# Minibinder variants against the PTS system lactose-specific EIIA component

Target, the PTS system lactose-specific EIIA component: MEDIEMIAFKIISNAGDVFSHMYEALQNAKKGNWEESDQHVKTADEKLKAAHLVQTDLIQKEAQGEKTSYSILMVHAQDHLANAILSQVMFQELIEIYRNKK

Starting minibinder: SPRMAVVALAARYNELNRQFYTYLYKKEEGLFPSEKKKDEVRKRVRKGIKELVKKMKAFVEEYKNDPSLKKKVEVLKDLIALLETIIKILA

Here is the predicted structure of the unmutated complex.
């Protein structure tokens, strides 16, 4: 079993990457650089899916009765992941505003 | 509007997700003041998640054929599957 702290850092890292890429996607959308914007959106989606797979695995193990230690770091990591999902949705709405202007 | 509905759903998910993992942490660490309080929190979080799943499913059903919302529908479907497992954990 992978160390729970390493798993938490993996979730935090991927969640941070979602935010960073969506931010860059928005900046490129503002400049009309749609190829770069779309690539950043695609990369953000890949990072979110990676973090979600880790989360799903942990939840399935919990549902099966397997003991996984839930540290305060893991609570923080799950909060980061939920924030990343919300930010992705919000950034996508902002990007669509710019896409519809041009 | 459907776009604002998705934002509201994602915000509610953020809130309930935090409540769920906080519950798991407090349960594991023995930080609830009583079994009664632990059960109250468990039931409240479970109820909130069930209500959220119902709203997410309604959105998916209404907009499943709208190509402008395809990505949002996909995200919600993934969250529904996760949340249904969480509901079982909180049973």

Every structure and every effect on binding described here is a computational prediction, not a measurement.

## The central helical face

Step 1. With N to H at position 17, the binder is predicted to hold the target less tightly than the starting design, which remains the reference. N17, on binder helix 1, hydrogen bonds to the backbone of target Q78 and rests against target A82. The histidine variant cannot be placed on the target with confidence, perhaps because the ring does not fit so close to that backbone.

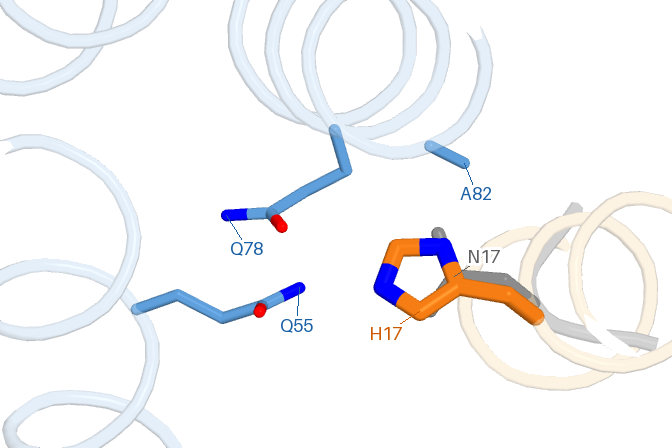
N to H at position 17, with the old side chain gray, the new one orange, and target Q55, Q78 and A82 blue. Each close-up shows one of several predicted models, with close polar atoms joined by dashes; only those that persist from model to model count as bonds in the text.

Step 2. Looking at V to L at position 75, the predicted binding verdict is strongly favorable. Binder V75, on helix 3, makes no lasting contact with the target, whereas leucine reaches target I85. The longer side chain probably buries hydrophobic surface that valine cannot. This variant becomes the reference.

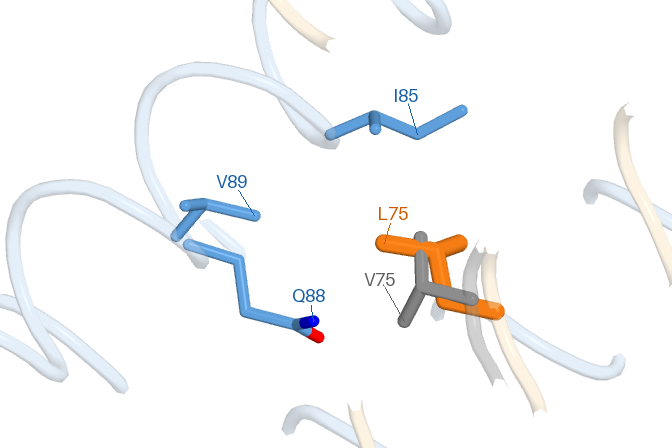
V to L at position 75, with target I85, Q88 and V89.

Step 3. The variant with N to R at position 14 is expected to gain affinity. Arginine gives up asparagine's hydrogen bond to the backbone of target A82, but keeps the packing there and the hydrogen bond to target N83. It also lies against N83, and binder T85 gains a hydrogen bond to target Q60. The additions plausibly outweigh the loss, and the edit is carried forward.

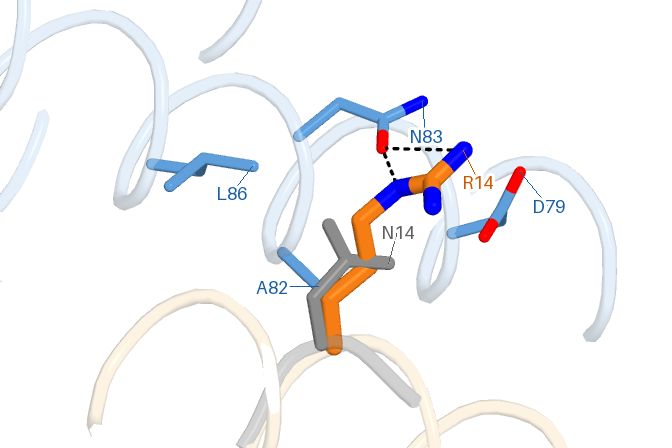
N to R at position 14, with target D79, A82, N83 and L86.

Step 4. For the variant with A to V at position 10, the computed affinity holds steady. Valine keeps alanine's contact with target L86 and adds target I85, but binder V6 comes away from target V89. These changes may cancel, and the reference keeps alanine.

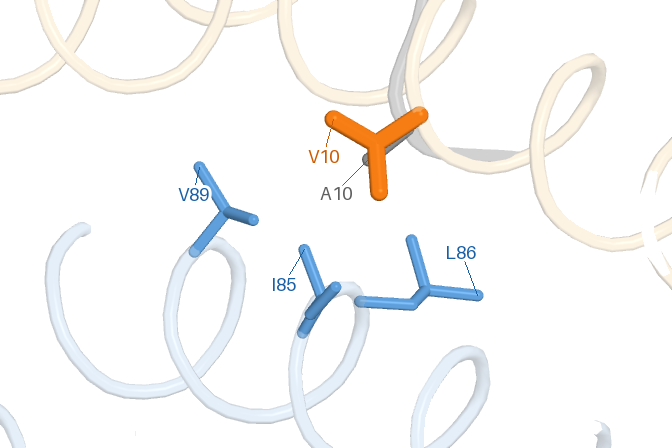
A to V at position 10, with target I85, L86 and V89.

## Around target Y70, Q78 and D79

Step 5. In terms of predicted binding, Y to M at position 21 makes the binder inferior to the reference. Tyrosine hydrogen bonds to target Q55 and sits among target I59, Y70, V75 and Q78. Methionine loses Q55 and I59, and binder I86 also parts from I59. Giving up the ring with no polar contact in return may be the cost. Tyrosine stays.

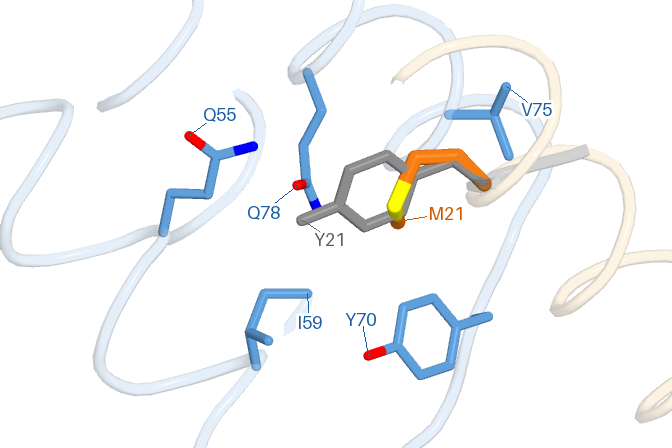
Y to M at position 21, with target Q55, I59, Y70, V75 and Q78.

Step 6. With R to L at position 18, the modelled binder appears to bind more tightly. Leucine leans on target D79 where arginine forms a salt bridge, and binder R14 takes over that bridge. Binder V7 also gains target M90, while binder T85 loses its hydrogen bond to target Q60. One reading is that neighbouring arginines compete for the same carboxylate, and a single one serves it better. The edit joins the reference.

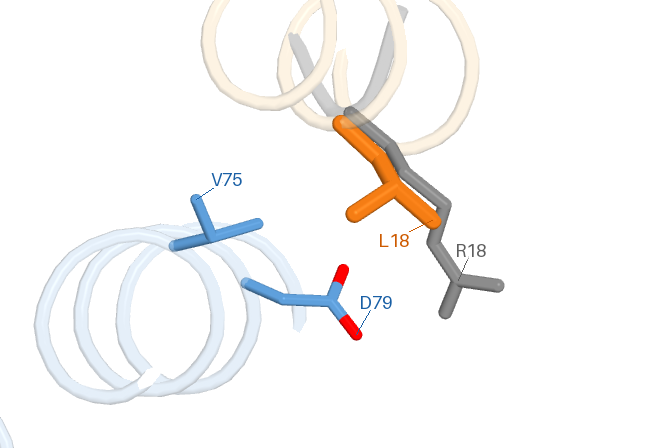
R to L at position 18, with target V75 and D79.

Step 7. The variant with Y to Q at position 21 is expected to keep the affinity of the reference. Glutamine loses target Q55 and I59, but hydrogen bonds to target Y70 and Q78 and still meets target V75. Elsewhere, binder T85 gains target Q60, binder K71 loses its salt bridge to target D45, and binder I86 leaves target I59. The new hydrogen bonds, which methionine lacks, may compensate for the ring. The edit is not kept.

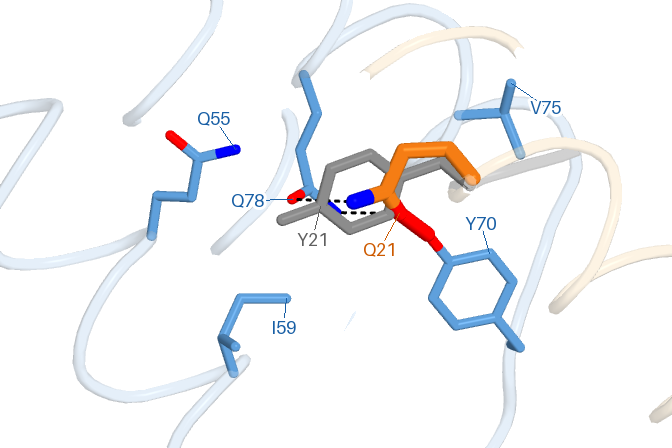
Y to Q at position 21, with target Q55, I59, Y70, V75 and Q78.

## Along the target helices

Step 8. Looking at V to I at position 7, the computed binding verdict is neutral. Valine touches target V89 and M90, and isoleucine only M90. Either branched hydrophobic residue seems to suit this nonpolar patch, and valine stays.

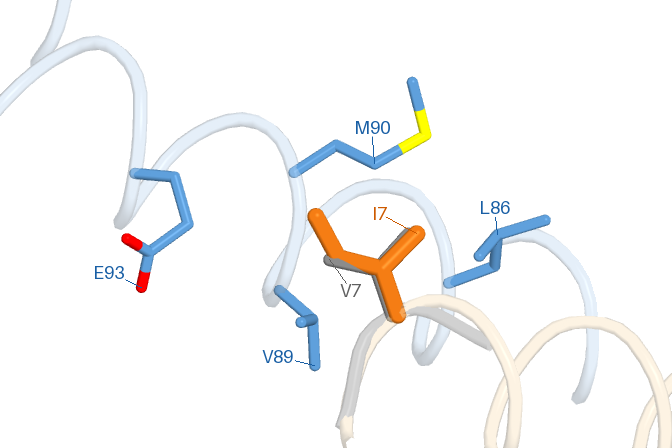
V to I at position 7, with target L86, V89, M90 and E93.

Step 9. For the variant with D to H at position 78, the predicted affinity is about unchanged. Both residues lie against target H52, and histidine adds a hydrogen bond to it. Binder L82, however, loses contact with H52, and binder Y21 no longer hydrogen bonds to target Q55. The trade looks even, and the reference stands.

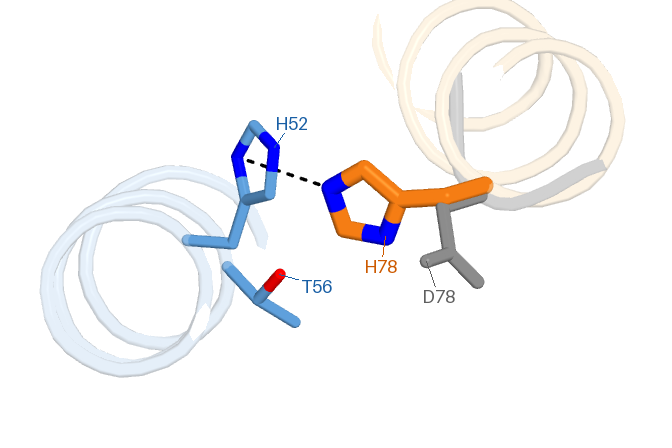
D to H at position 78, with target H52 and T56.

Step 10. In terms of modelled binding, R to P at position 14 makes the binder far inferior to the reference. Arginine engages target D79, A82 and N83, while the proline variant has no reliably predicted binding arrangement. Proline cannot supply the salt bridge or side-chain hydrogen bond, and it probably distorts helix 1 as well. The edit is dropped.

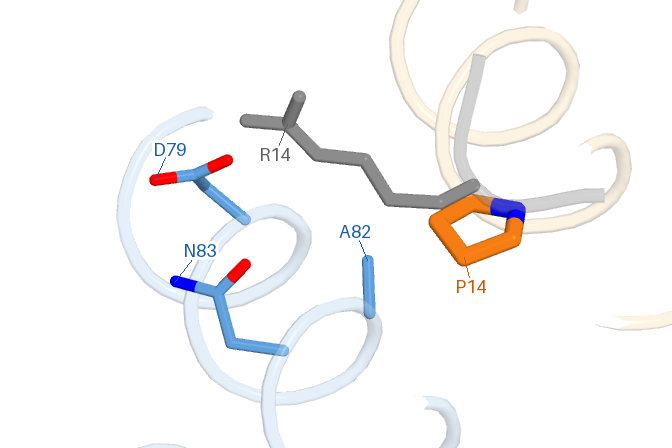
R to P at position 14, with target D79, A82 and N83.

Step 11. With V to T at position 6, the binder is predicted to bind about as tightly. Threonine has nearly the shape of valine and rests on target V89 as valine does, which suggests that this contact tolerates a hydroxyl. The reference keeps valine.

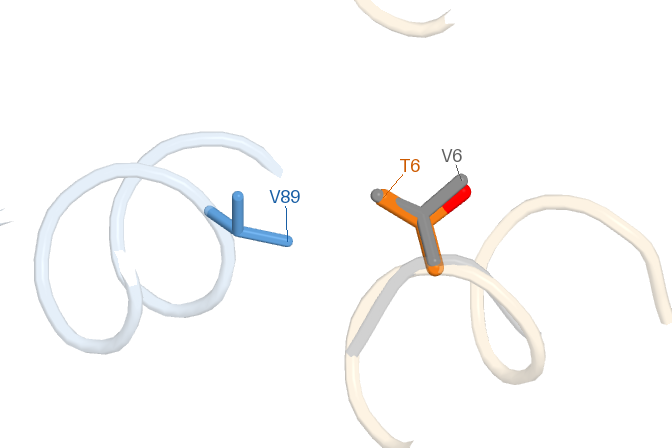
V to T at position 6, with target V89.

Step 12. Looking at Y to W at position 13, the predicted binding verdict is strongly unfavorable. Tyrosine lies over target A82, whereas tryptophan contacts target I85 instead. The larger ring may fit poorly over the small alanine, though that shift hardly explains the size of the loss. Tyrosine stays.

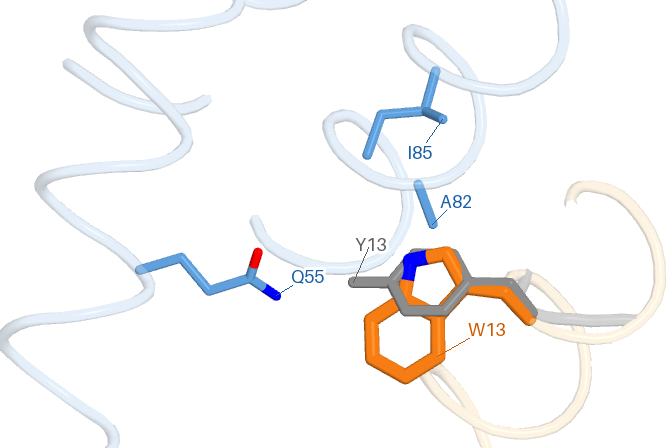
Y to W at position 13, with target Q55, A82 and I85.

## The ends of the interface and the face between them

Step 13. The variant with E to A at position 29 is expected to match the affinity of the reference. Glutamate only grazes target Y70, and alanine makes no persistent contact, so this position seems to contribute little. The edit is not carried forward.

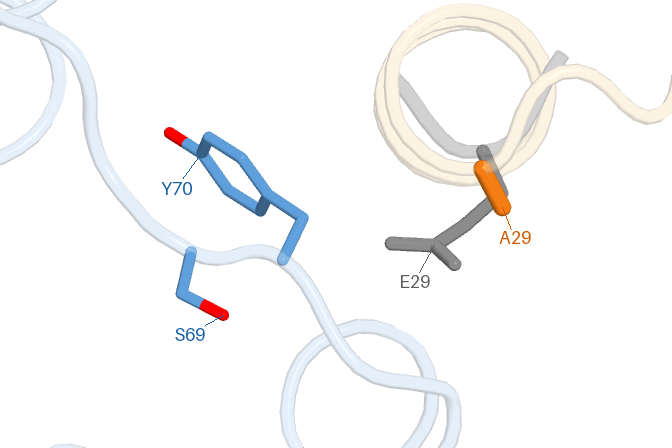
E to A at position 29, with target S69 and Y70.

Step 14. For the variant with R to K at position 3 and R to Y at position 14, the computed affinity declines sharply. Lysine still touches target E93, but without the salt bridge. Tyrosine keeps the packing against target A82 and N83, swaps the salt bridge to target D79 for a hydrogen bond, and no longer hydrogen bonds to N83. Binder Y13 gains target I85, and binder L24 loses target E62. The lost charge pairs are a likely cause, but neither edit can be blamed alone. Both are dropped.

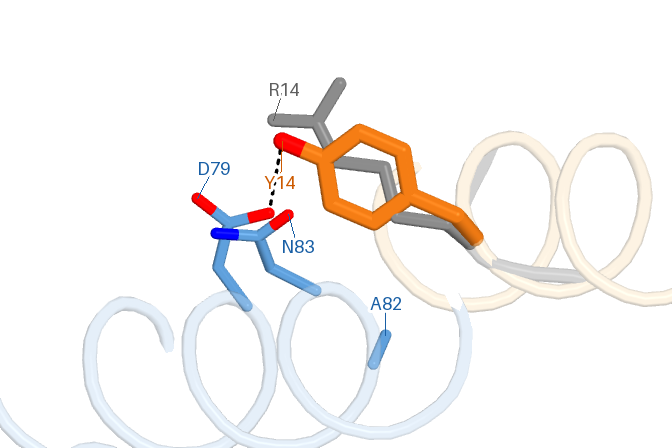
R to Y at position 14, with target D79, A82 and N83.

Step 15. In terms of predicted binding, V to H at position 7 leaves the binder far below the reference. Histidine keeps target M90 but trades target V89 for L86. Farther away, binder Y21 loses its hydrogen bond to target Q55, binder L24 its contact with target E62, and binder K71 its salt bridge to target D45. Since isoleucine gives up V89 without penalty, the likelier problem is a bulky polar ring on a nonpolar patch. Valine stays.

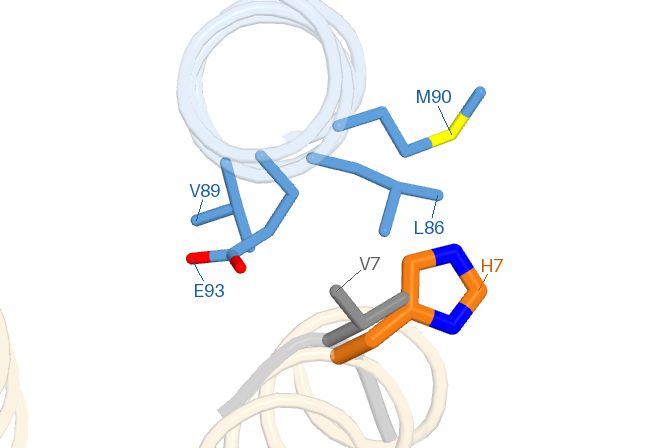
V to H at position 7, with target L86, V89, M90 and E93.

Step 16. With A to N at position 11 and I to Y at position 89, the binder is predicted to bind much less tightly. Asparagine keeps alanine's contact with target L86. Tyrosine keeps isoleucine's contacts with target E62 and A63 and adds a hydrogen bond to E62. The cost may lie elsewhere, as binder R14 loses its salt bridge to target D79 and hydrogen bond to target N83, and binder Y21 leaves target V75. The effects of the two edits cannot be separated, and neither is kept.

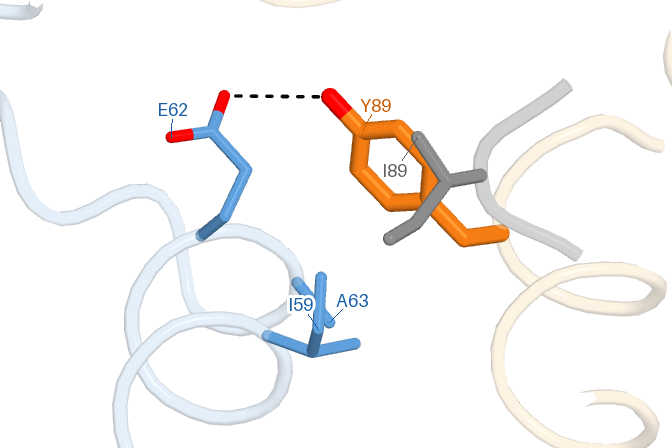
I to Y at position 89, with target I59, E62 and A63.

Step 17. Looking at L to M at position 24 together with E to Q at position 28, the computed binding verdict is favorable. Methionine contacts target E62 and Y70, as leucine does. Binder E28 places a negative charge near target E62, whereas neutral glutamine lies against target Y70 and hydrogen bonds to its backbone. Binder N17 also gains a hydrogen bond to target Q55. Relief of charge repulsion is a plausible reason, although neither edit is tested alone. Both enter the reference.

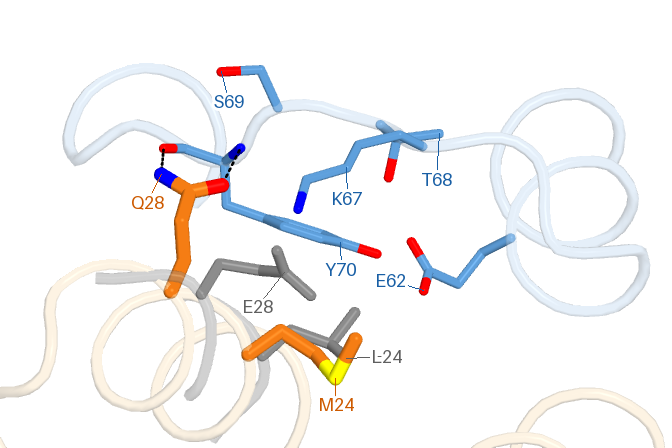
L to M at position 24 and E to Q at position 28, with target E62, K67, T68, S69 and Y70.

## The whole interface

The best design is the step 17 variant, which is predicted to bind far better than the start. It carries N to R at position 14, R to L at position 18, L to M at position 24, E to Q at position 28 and V to L at position 75.

Final sequence: SPRMAVVALAARYRELNLQFYTYMYKKQEGLFPSEKKKDEVRKRVRKGIKELVKKMKAFVEEYKNDPSLKKKVELLKDLIALLETIIKILA

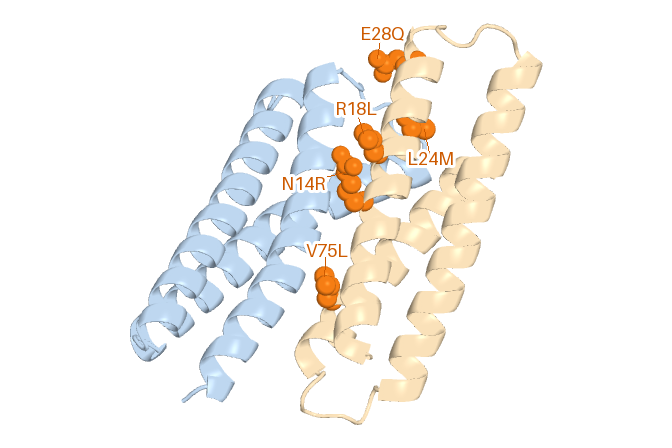
The final complex, with the target pale blue, the binder pale orange, and side chains that differ from the start as orange spheres.

The predictions favor a binder that combines hydrophobic cover with well-placed polar groups. On helix 1, they favor arginine at position 14 for target D79 and N83, with leucine rather than another arginine at 18. They prefer compact asparagine to histidine at 17, tyrosine to tryptophan at 13, and valine or isoleucine at 7. Position 21 does best with a hydrogen-bonding side chain, either tyrosine or glutamine, and methionine at 24 with glutamine at 28 suits the region around target E62 and Y70.

On helix 3, leucine at 75 is strongly favored for target I85. In the best design, binder L82, T85, I86 and I89 gather around target I59, while binder R3 and K72 pair with target E93 and binder K71 with target D45. Binder positions 6, 10, 29 and 78 tolerate the edits tried. The predictions argue against proline within helix 1, a polar ring at position 7 and added bulk over target A82. More tentatively, they also disfavor removing the arginines that pair with the target's acidic residues or placing a negative charge beside target E62.